A nanobody against an Icd-like protein

The target is the host cell division inhibitor Icd-like protein from Enterobacterales, possibly a single domain of it: MQDHITHPQGRNNYTWRFLAINRHDKNAKPCRLSIEAATEREARRILAPHFILSLAARLPLPEVRNA

The starting binder is a nanobody: EVQLVESGGGLVQPGGSLRLSCAASGFTSSVYLDSWVRQAPGKGLEWIGRIYSGGGTDYNPSLKSLVTISRDNSKNTLYLQMNSLRAEDTATYYCARNELTPENDEYYFGPRSAYWGQGTTVTVSS

A model of the two together, with the target as the first chain:
């Protein structure tokens, strides 16, 4: 039951996958992040203050699940 | 247990101002996005704006001149300041938080990680 509350004006969204290193942990190892957003810029605005990011993929949104 | 509790709603005269609060508790992620959304009687949901855990904001362009979103991190409380209120601003106002959550051996941010408050009602009437 996903709606468009976090995405103004009903824009199509994608899943953005990143390889990420936490900026605030000097011993951080790379991790994988997935984020739903309309654009890469929007995705980076959420994550970039906290992580160094390398884009890995843009994927269509996954199907909504119950449970 | 996570919880979002809106407060500050009530009756206000046209032209007035009102500040709504949304107190968050039980959340553990330092990476999150907070949003305000409203629903006027008989209407659909209308997105107002959002504030990122990193401090930036985005607003619905049609409301940007009338609203300001802020957050007090020491109180884990989100605010919506509304000015020059009109009858059409009568609505139930909701806050929501999306947070970065573990999912298998990676992390996820999206609608599946969203939590909603119960809403606070604002009535603008003379």
């Amino acid at each position: 039951m996903q709606d468009h509350i976090t995405h103004p004006q009903g824009r199509n969204n994608y899943t953005w996958r990143f390889l990420a290193i936490n900026r605030h942990d000097k011993n951080a190892k790379p991790c994988r992040l997935s984020i739903e957003a309309a654009t890469e810029r929007e995705a980076r605005r959420i994550l970039a203050p906290h992580f160094i990011l390398s884009l890995a993929a843009r994927l269509p949104l996954p199907e909504v699940r119950n449970a | 247990e996570v919880q979002l509790v809106e407060s500050g709603g009530g009756l206000v005269q046209p032209g007035g101002s009102l500040r709504l609060s949304c107190a968050a508790s039980g959340f553990t992620s330092s990476v999150y996005l907070d949003s305000w959304v409203r629903q006027a009687p008989g209407k659909g949901l209308e997105w107002i704006g959002r504030i990122y855990s990193g401090g930036g904001t985005d607003y619905n362009p049609s409301l940007k001149s009338l609203v300001t979103i802020s957050r007090d991190n020491s109180k884990n409380t989100l605010y919506l300041q509304m000015n020059s209120l009109r009858a059409e601003d009568t609505a139930t106002y909701y806050c929501a938080r999306n947070e970065l959550t573990p999912e298998n051996d990676e992390y996820y941010f999206g609608p599946r990680s969203a939590y909603w408050g119960q809403g606070t009602t604002v009535t603008v009437s003379s």

Residues are numbered sequentially along each chain, not by an antibody scheme. All structures and changes in binding described here are computed, and none has been measured in a laboratory.

The site on the target includes a strand running from C31 to E36, a helical surface bearing E42, R45, I46 and H50, and loop residues near both ends of the chain. Each design makes one edit to the parent, the best binder up to that point. The first parent is the starting nanobody, which the model cannot place reliably on the target.

The first design changes F to V at position 109, in the binder's CDR3 loop, and computed binding goes down. An aromatic ring gives way to a small branched side chain, but neither binder has a dependable pose, so no contact can be blamed.

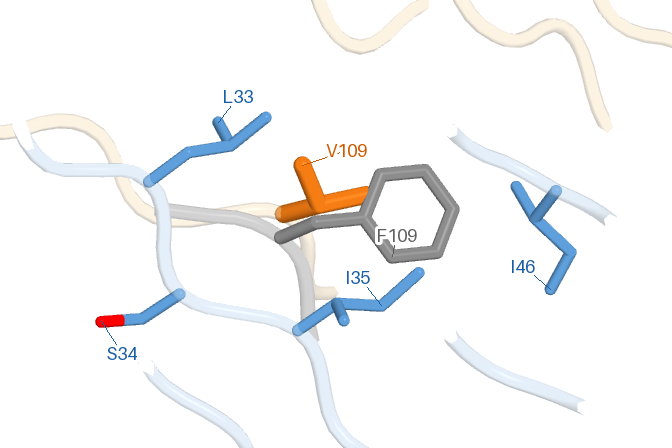
F to V at position 109, with the old side chain gray, the new one orange, and target residues L33, S34, I35 and I46 blue. Dashes in these pictures mark polar contacts in a single prediction; the discussion ignores those that don't recur across predictions.

R to S at position 50, in CDR2, also lowers computed binding. The edit removes a long, positively charged side chain. The placement stays uncertain and offers no explanation.

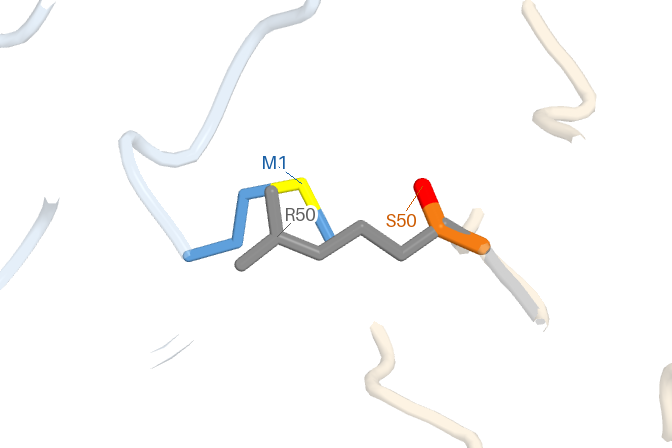
R to S at position 50, with target residue M1.

With F to L at position 109, the nanobody is about as likely to bind as the parent, by the model. Leucine keeps more of the ring's hydrophobic bulk than valine does, which may matter, though there is still no reliable pose to support that reading. The edit is not kept.

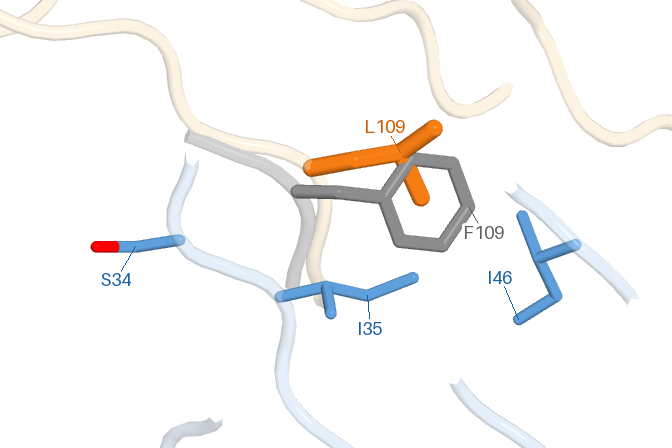
F to L at position 109, with target residues S34, I35 and I46.

Changing D to W at position 105, in CDR3, sends computed binding down. A large aromatic group replaces a small acid without settling the binder on the target, and the cause of the loss is unclear.

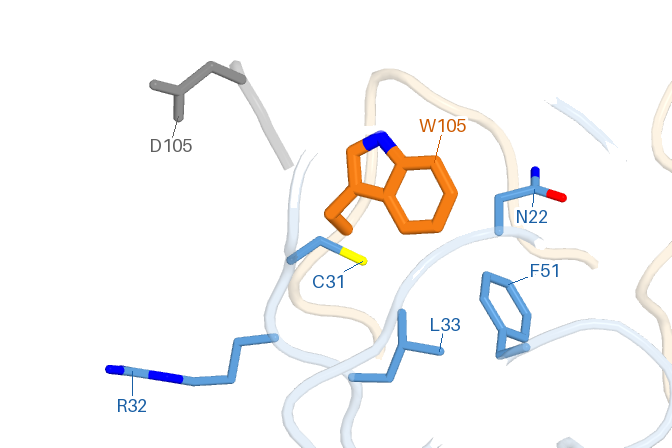
D to W at position 105, with target residues N22, C31, R32, L33 and F51.

The next design changes L to V at position 33, in CDR1, and computed binding goes up sharply. The nanobody now takes a well-defined position, with its V33 against target I46. In CDR3, F109 rests on target I35 and I46, and its backbone forms hydrogen bonds with the backbone of target S34 and E36, as neighbouring strands do in a sheet. Valine is one carbon smaller than leucine and still hydrophobic, so it plausibly covers I46 while letting the two proteins sit closer. This design becomes the parent.

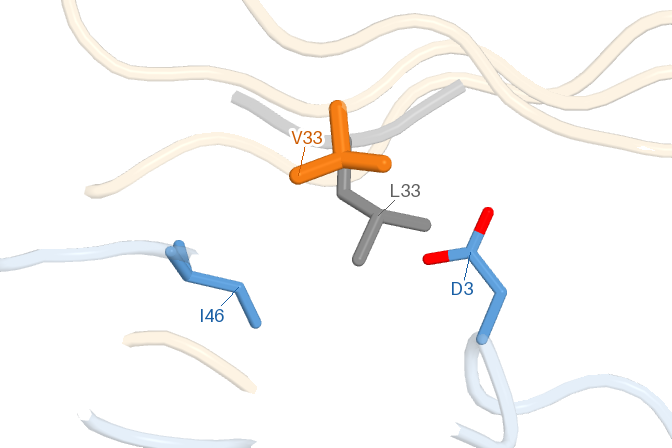
L to V at position 33, with target residues D3 and I46.

On this parent, F to I at position 109 makes binding far less likely, by the model. The phenylalanine lies against target I35 and I46, linking the strand to the helix, and with isoleucine the binder has no clear placement. Hydrophobic character alone seems insufficient, and the ring's reach or flat shape may be what fits.

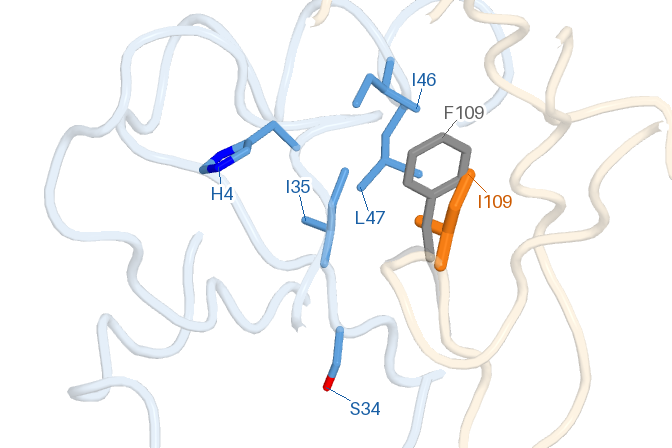
F to I at position 109, with target residues including S34, I35, I46 and L47.

Computed binding falls steeply with Y to K at position 108, in CDR3. The parent's tyrosine both hydrogen-bonds to target E36 and lies against it. Lysine could in principle pair with that acid, yet the pose becomes uncertain. A flexible chain of complementary charge is apparently no substitute for the ring and its hydroxyl.

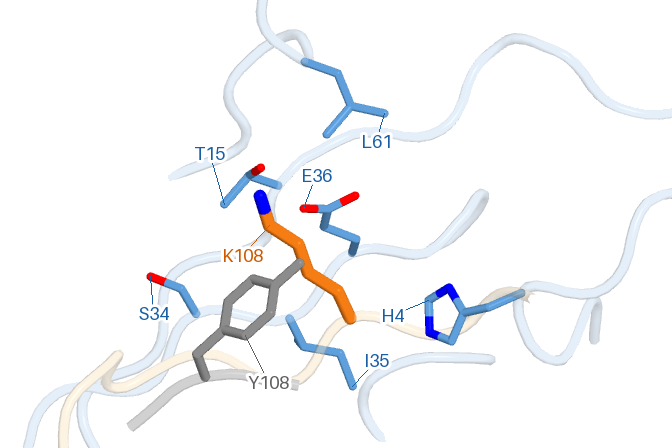
Y to K at position 108, with target residues including S34, I35 and E36.

D to K at position 105 brings a large drop in computed binding. The aspartate only grazes target R32, so its direct contacts hardly explain why the defined pose disappears. Reversing a charge near that arginine may cause repulsion. Since uncharged tryptophan also does worse here in the starting binder, the aspartate itself may help shape the loop.

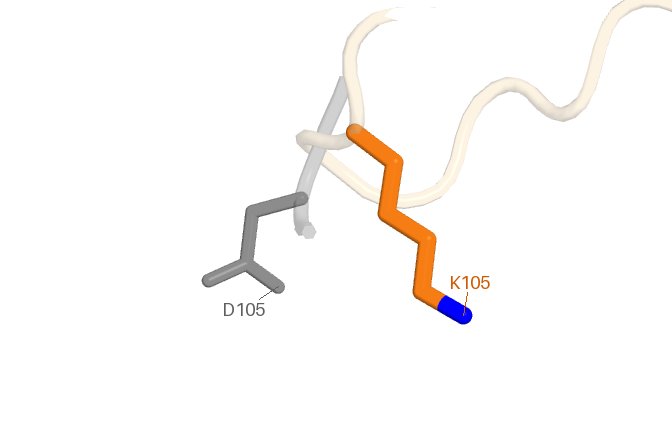
D to K at position 105, with no target residue near enough to be drawn.

A design with F to N at position 109 is much less likely to bind, by the model, and cannot be placed reliably. Asparagine has the same backbone groups to offer target S34 and E36, but its small polar side chain is a poor partner for target I35 and I46. The backbone pairing probably depends on the hydrophobic packing beside it.

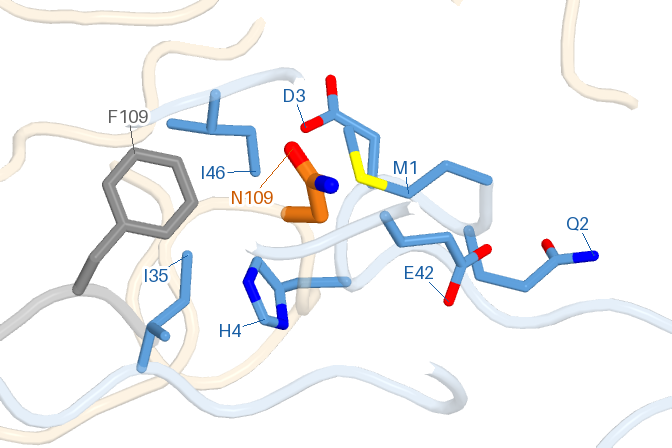
F to N at position 109, with target residues including I35, E42 and I46.

When R changes to V at position 50, computed binding goes down a long way. The arginine has no persistent contact with the target in this parent, yet the pose is lost without it. The contacts do not account for this result.

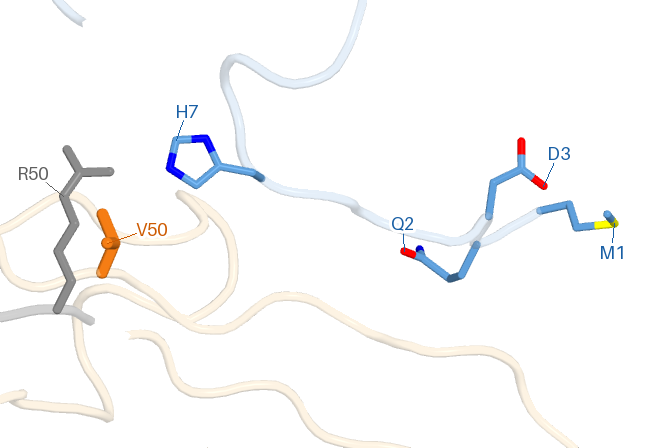
R to V at position 50, with target residues M1, Q2, D3 and H7.

G to H at position 110, in CDR3, strongly reduces computed binding. The glycine just brushes target E36, and the histidine design has no settled placement. Glycine takes little room and allows backbone angles that other residues resist, and either property could be needed where the loop leaves the target strand.

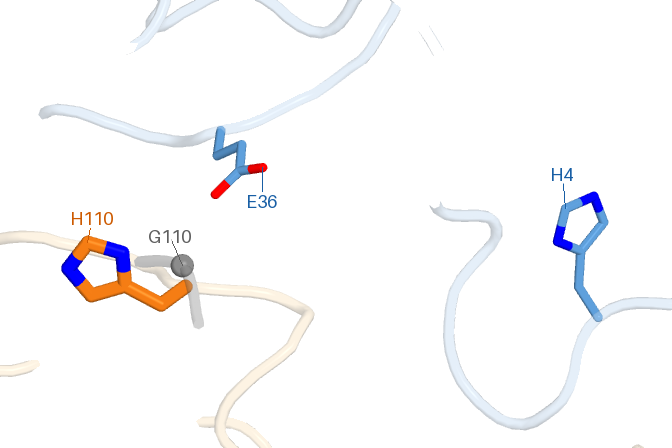
G to H at position 110, with target residues H4 and E36.

With R to F at position 50, the model finds binding far less likely. The pose becomes uncertain, although the parent's arginine has no stable target contact to lose. Serine, valine and phenylalanine differ widely in size and all do worse than arginine, which suggests a role for its charge or hydrogen bonding rather than its bulk.

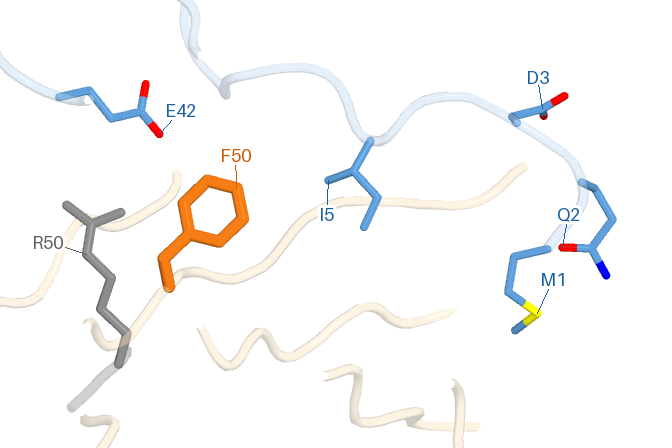
R to F at position 50, with target residues M1, Q2, D3, I5 and E42.

F to E at position 109 cuts computed binding severely. The edit puts a negative charge where the ring meets target I35 and I46, and no dependable pose remains. Burying a carboxylate against hydrocarbon is costly, which likely adds to the loss of the ring.

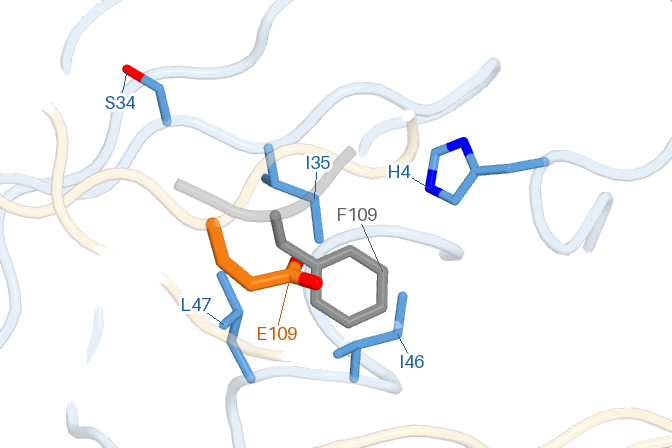
F to E at position 109, with target residues including S34, I35, I46 and L47.

Changing D to K at position 34, in CDR1, leaves the nanobody much less likely to bind, by the model. The aspartate makes no lasting contact with the target, so the interface does not explain why the placement fails. The charge reversal may disturb the binder's own loops next to V33.

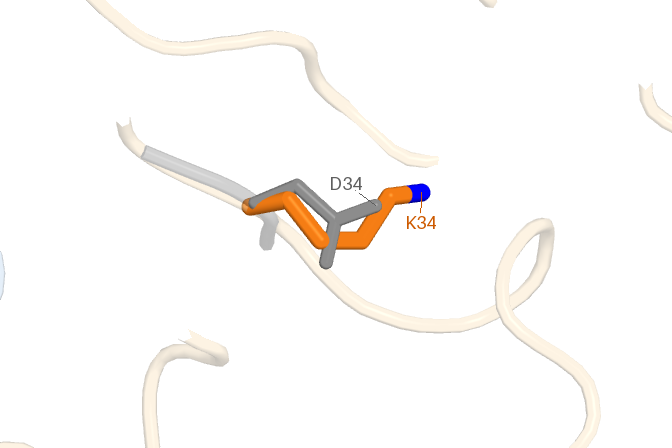
D to K at position 34, with no target residue near enough to be drawn.

After V to M at position 31, also in CDR1, computed binding is far lower. The valine sits against target H50, whereas the methionine design finds no clear position. A longer, more flexible side chain may crowd a contact that suits a compact one.

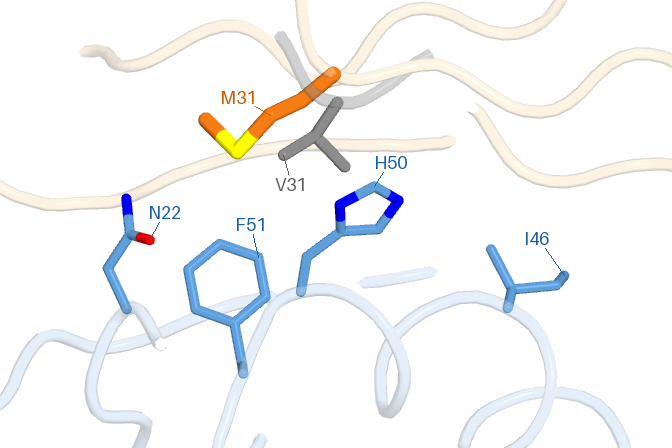
V to M at position 31, with target residues N22, I46, H50 and F51.

Y to L at position 52, in CDR2, raises computed binding. The tyrosine hydrogen-bonds to target R45 and lies against both R45 and I46, while leucine keeps only the packing with R45. Elsewhere, binder L100 loses its contact with target L47. These losses do not explain a gain, though a smaller side chain may sit more easily against the helix. The edit joins V33 in the new parent.

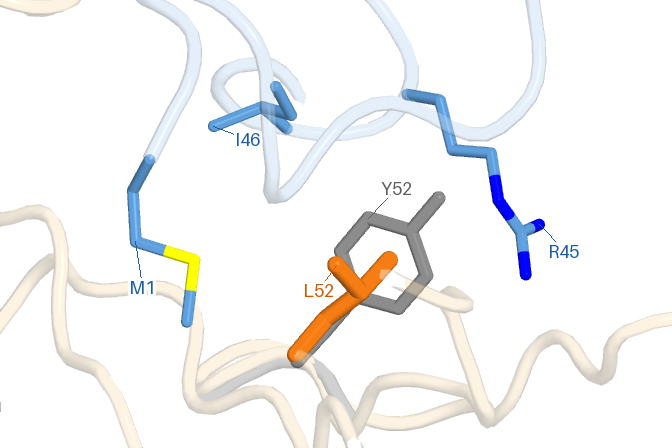
Y to L at position 52, with target residues M1, R45 and I46.

With P to R at position 111, in CDR3, computed binding goes up. The proline rests against target D3 and E36. Arginine instead forms a salt bridge with E36, along with a backbone hydrogen bond to the same residue. The gain probably comes from giving this acid a charged partner while binder Y108 stays in place, unlike the lysine edit that removes the tyrosine. The parent now carries V33, L52 and R111.

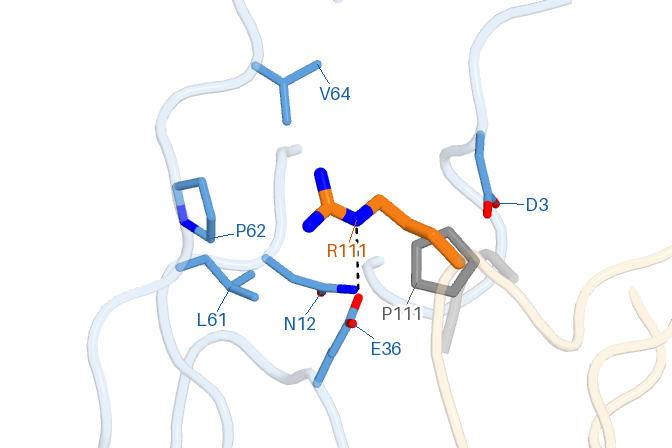
P to R at position 111, with target residues including D3 and E36.

L to F at position 52 leaves computed binding about the same. Phenylalanine keeps the leucine's contact with target R45 and also reaches I46, as tyrosine does, but the added contact brings no clear benefit. This suggests that tyrosine's drawback may lie in its hydroxyl more than in its ring. The parent keeps leucine.

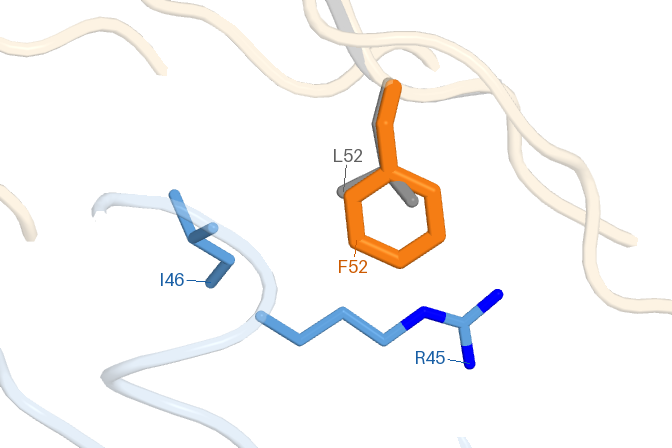
L to F at position 52, with target residues R45 and I46.

S to D at position 30, in CDR1, makes little difference to computed binding. Both residues merely skim target H50, so the position seems to lie at the rim of the interface, where an added charge can stay in water. Serine is retained.

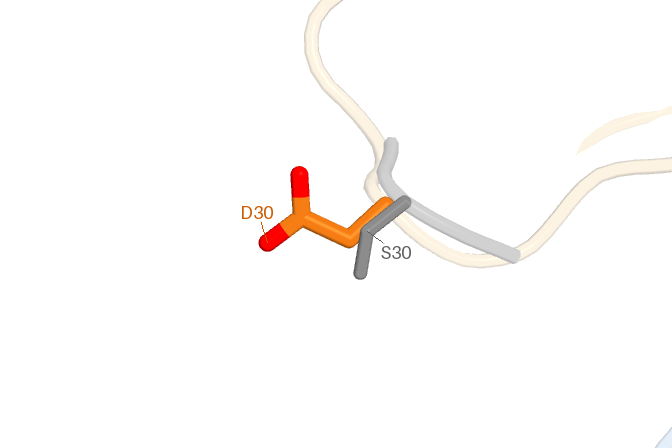
S to D at position 30, with no target residue near enough to be drawn.

The best design overall combines L to V at position 33, Y to L at position 52 and P to R at position 111: EVQLVESGGGLVQPGGSLRLSCAASGFTSSVYVDSWVRQAPGKGLEWIGRILSGGGTDYNPSLKSLVTISRDNSKNTLYLQMNSLRAEDTATYYCARNELTPENDEYYFGRRSAYWGQGTTVTVSS

By the model, it is far more likely to bind than the starting nanobody, and its interface is predicted with confidence.

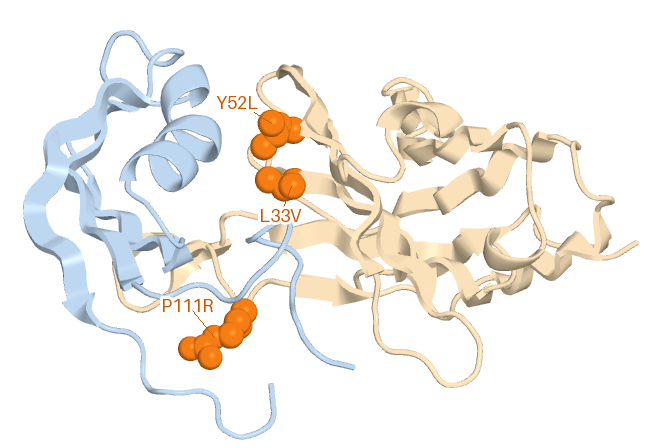
The whole final complex, with the target pale blue, the binder pale orange and the side chains that differ from the start as orange spheres.

The predictions favor a binder whose CDR3 pairs with the target strand, with the backbone of Y107 bonded to target R32 and S34 and that of F109 to target S34 and E36. Once this pose is established, position 109 calls for phenylalanine over target I35 and I46, with glycine beside it at 110. Target E36 is best met by tyrosine at 108 together with arginine at 111. Along the helix, the favored residues are compact valines at 31 and 33, against target H50 and I46 respectively, and leucine or phenylalanine at 52, against target R45.

Other contacts in the final model are untested by edits. Binder E106 and D58 form salt bridges with target R17 and R45 respectively, binder S53 and G54 hydrogen-bond to target H50, and binder L100 covers target L33 and F51. Binder L45, W47 and N98 meet the target's N-terminal loop.

The predictions argue against smaller branched, polar or acidic residues at 109, longer side chains at 31 and 33, added bulk at 110, and lysine at 34, 105 or 108. They also favor keeping binder R50, which in the final model pairs with target E42 despite lying near the like charge of target R45. As positions 34, 50, 105 and 110 show, a residue with little visible contact is not necessarily free to change.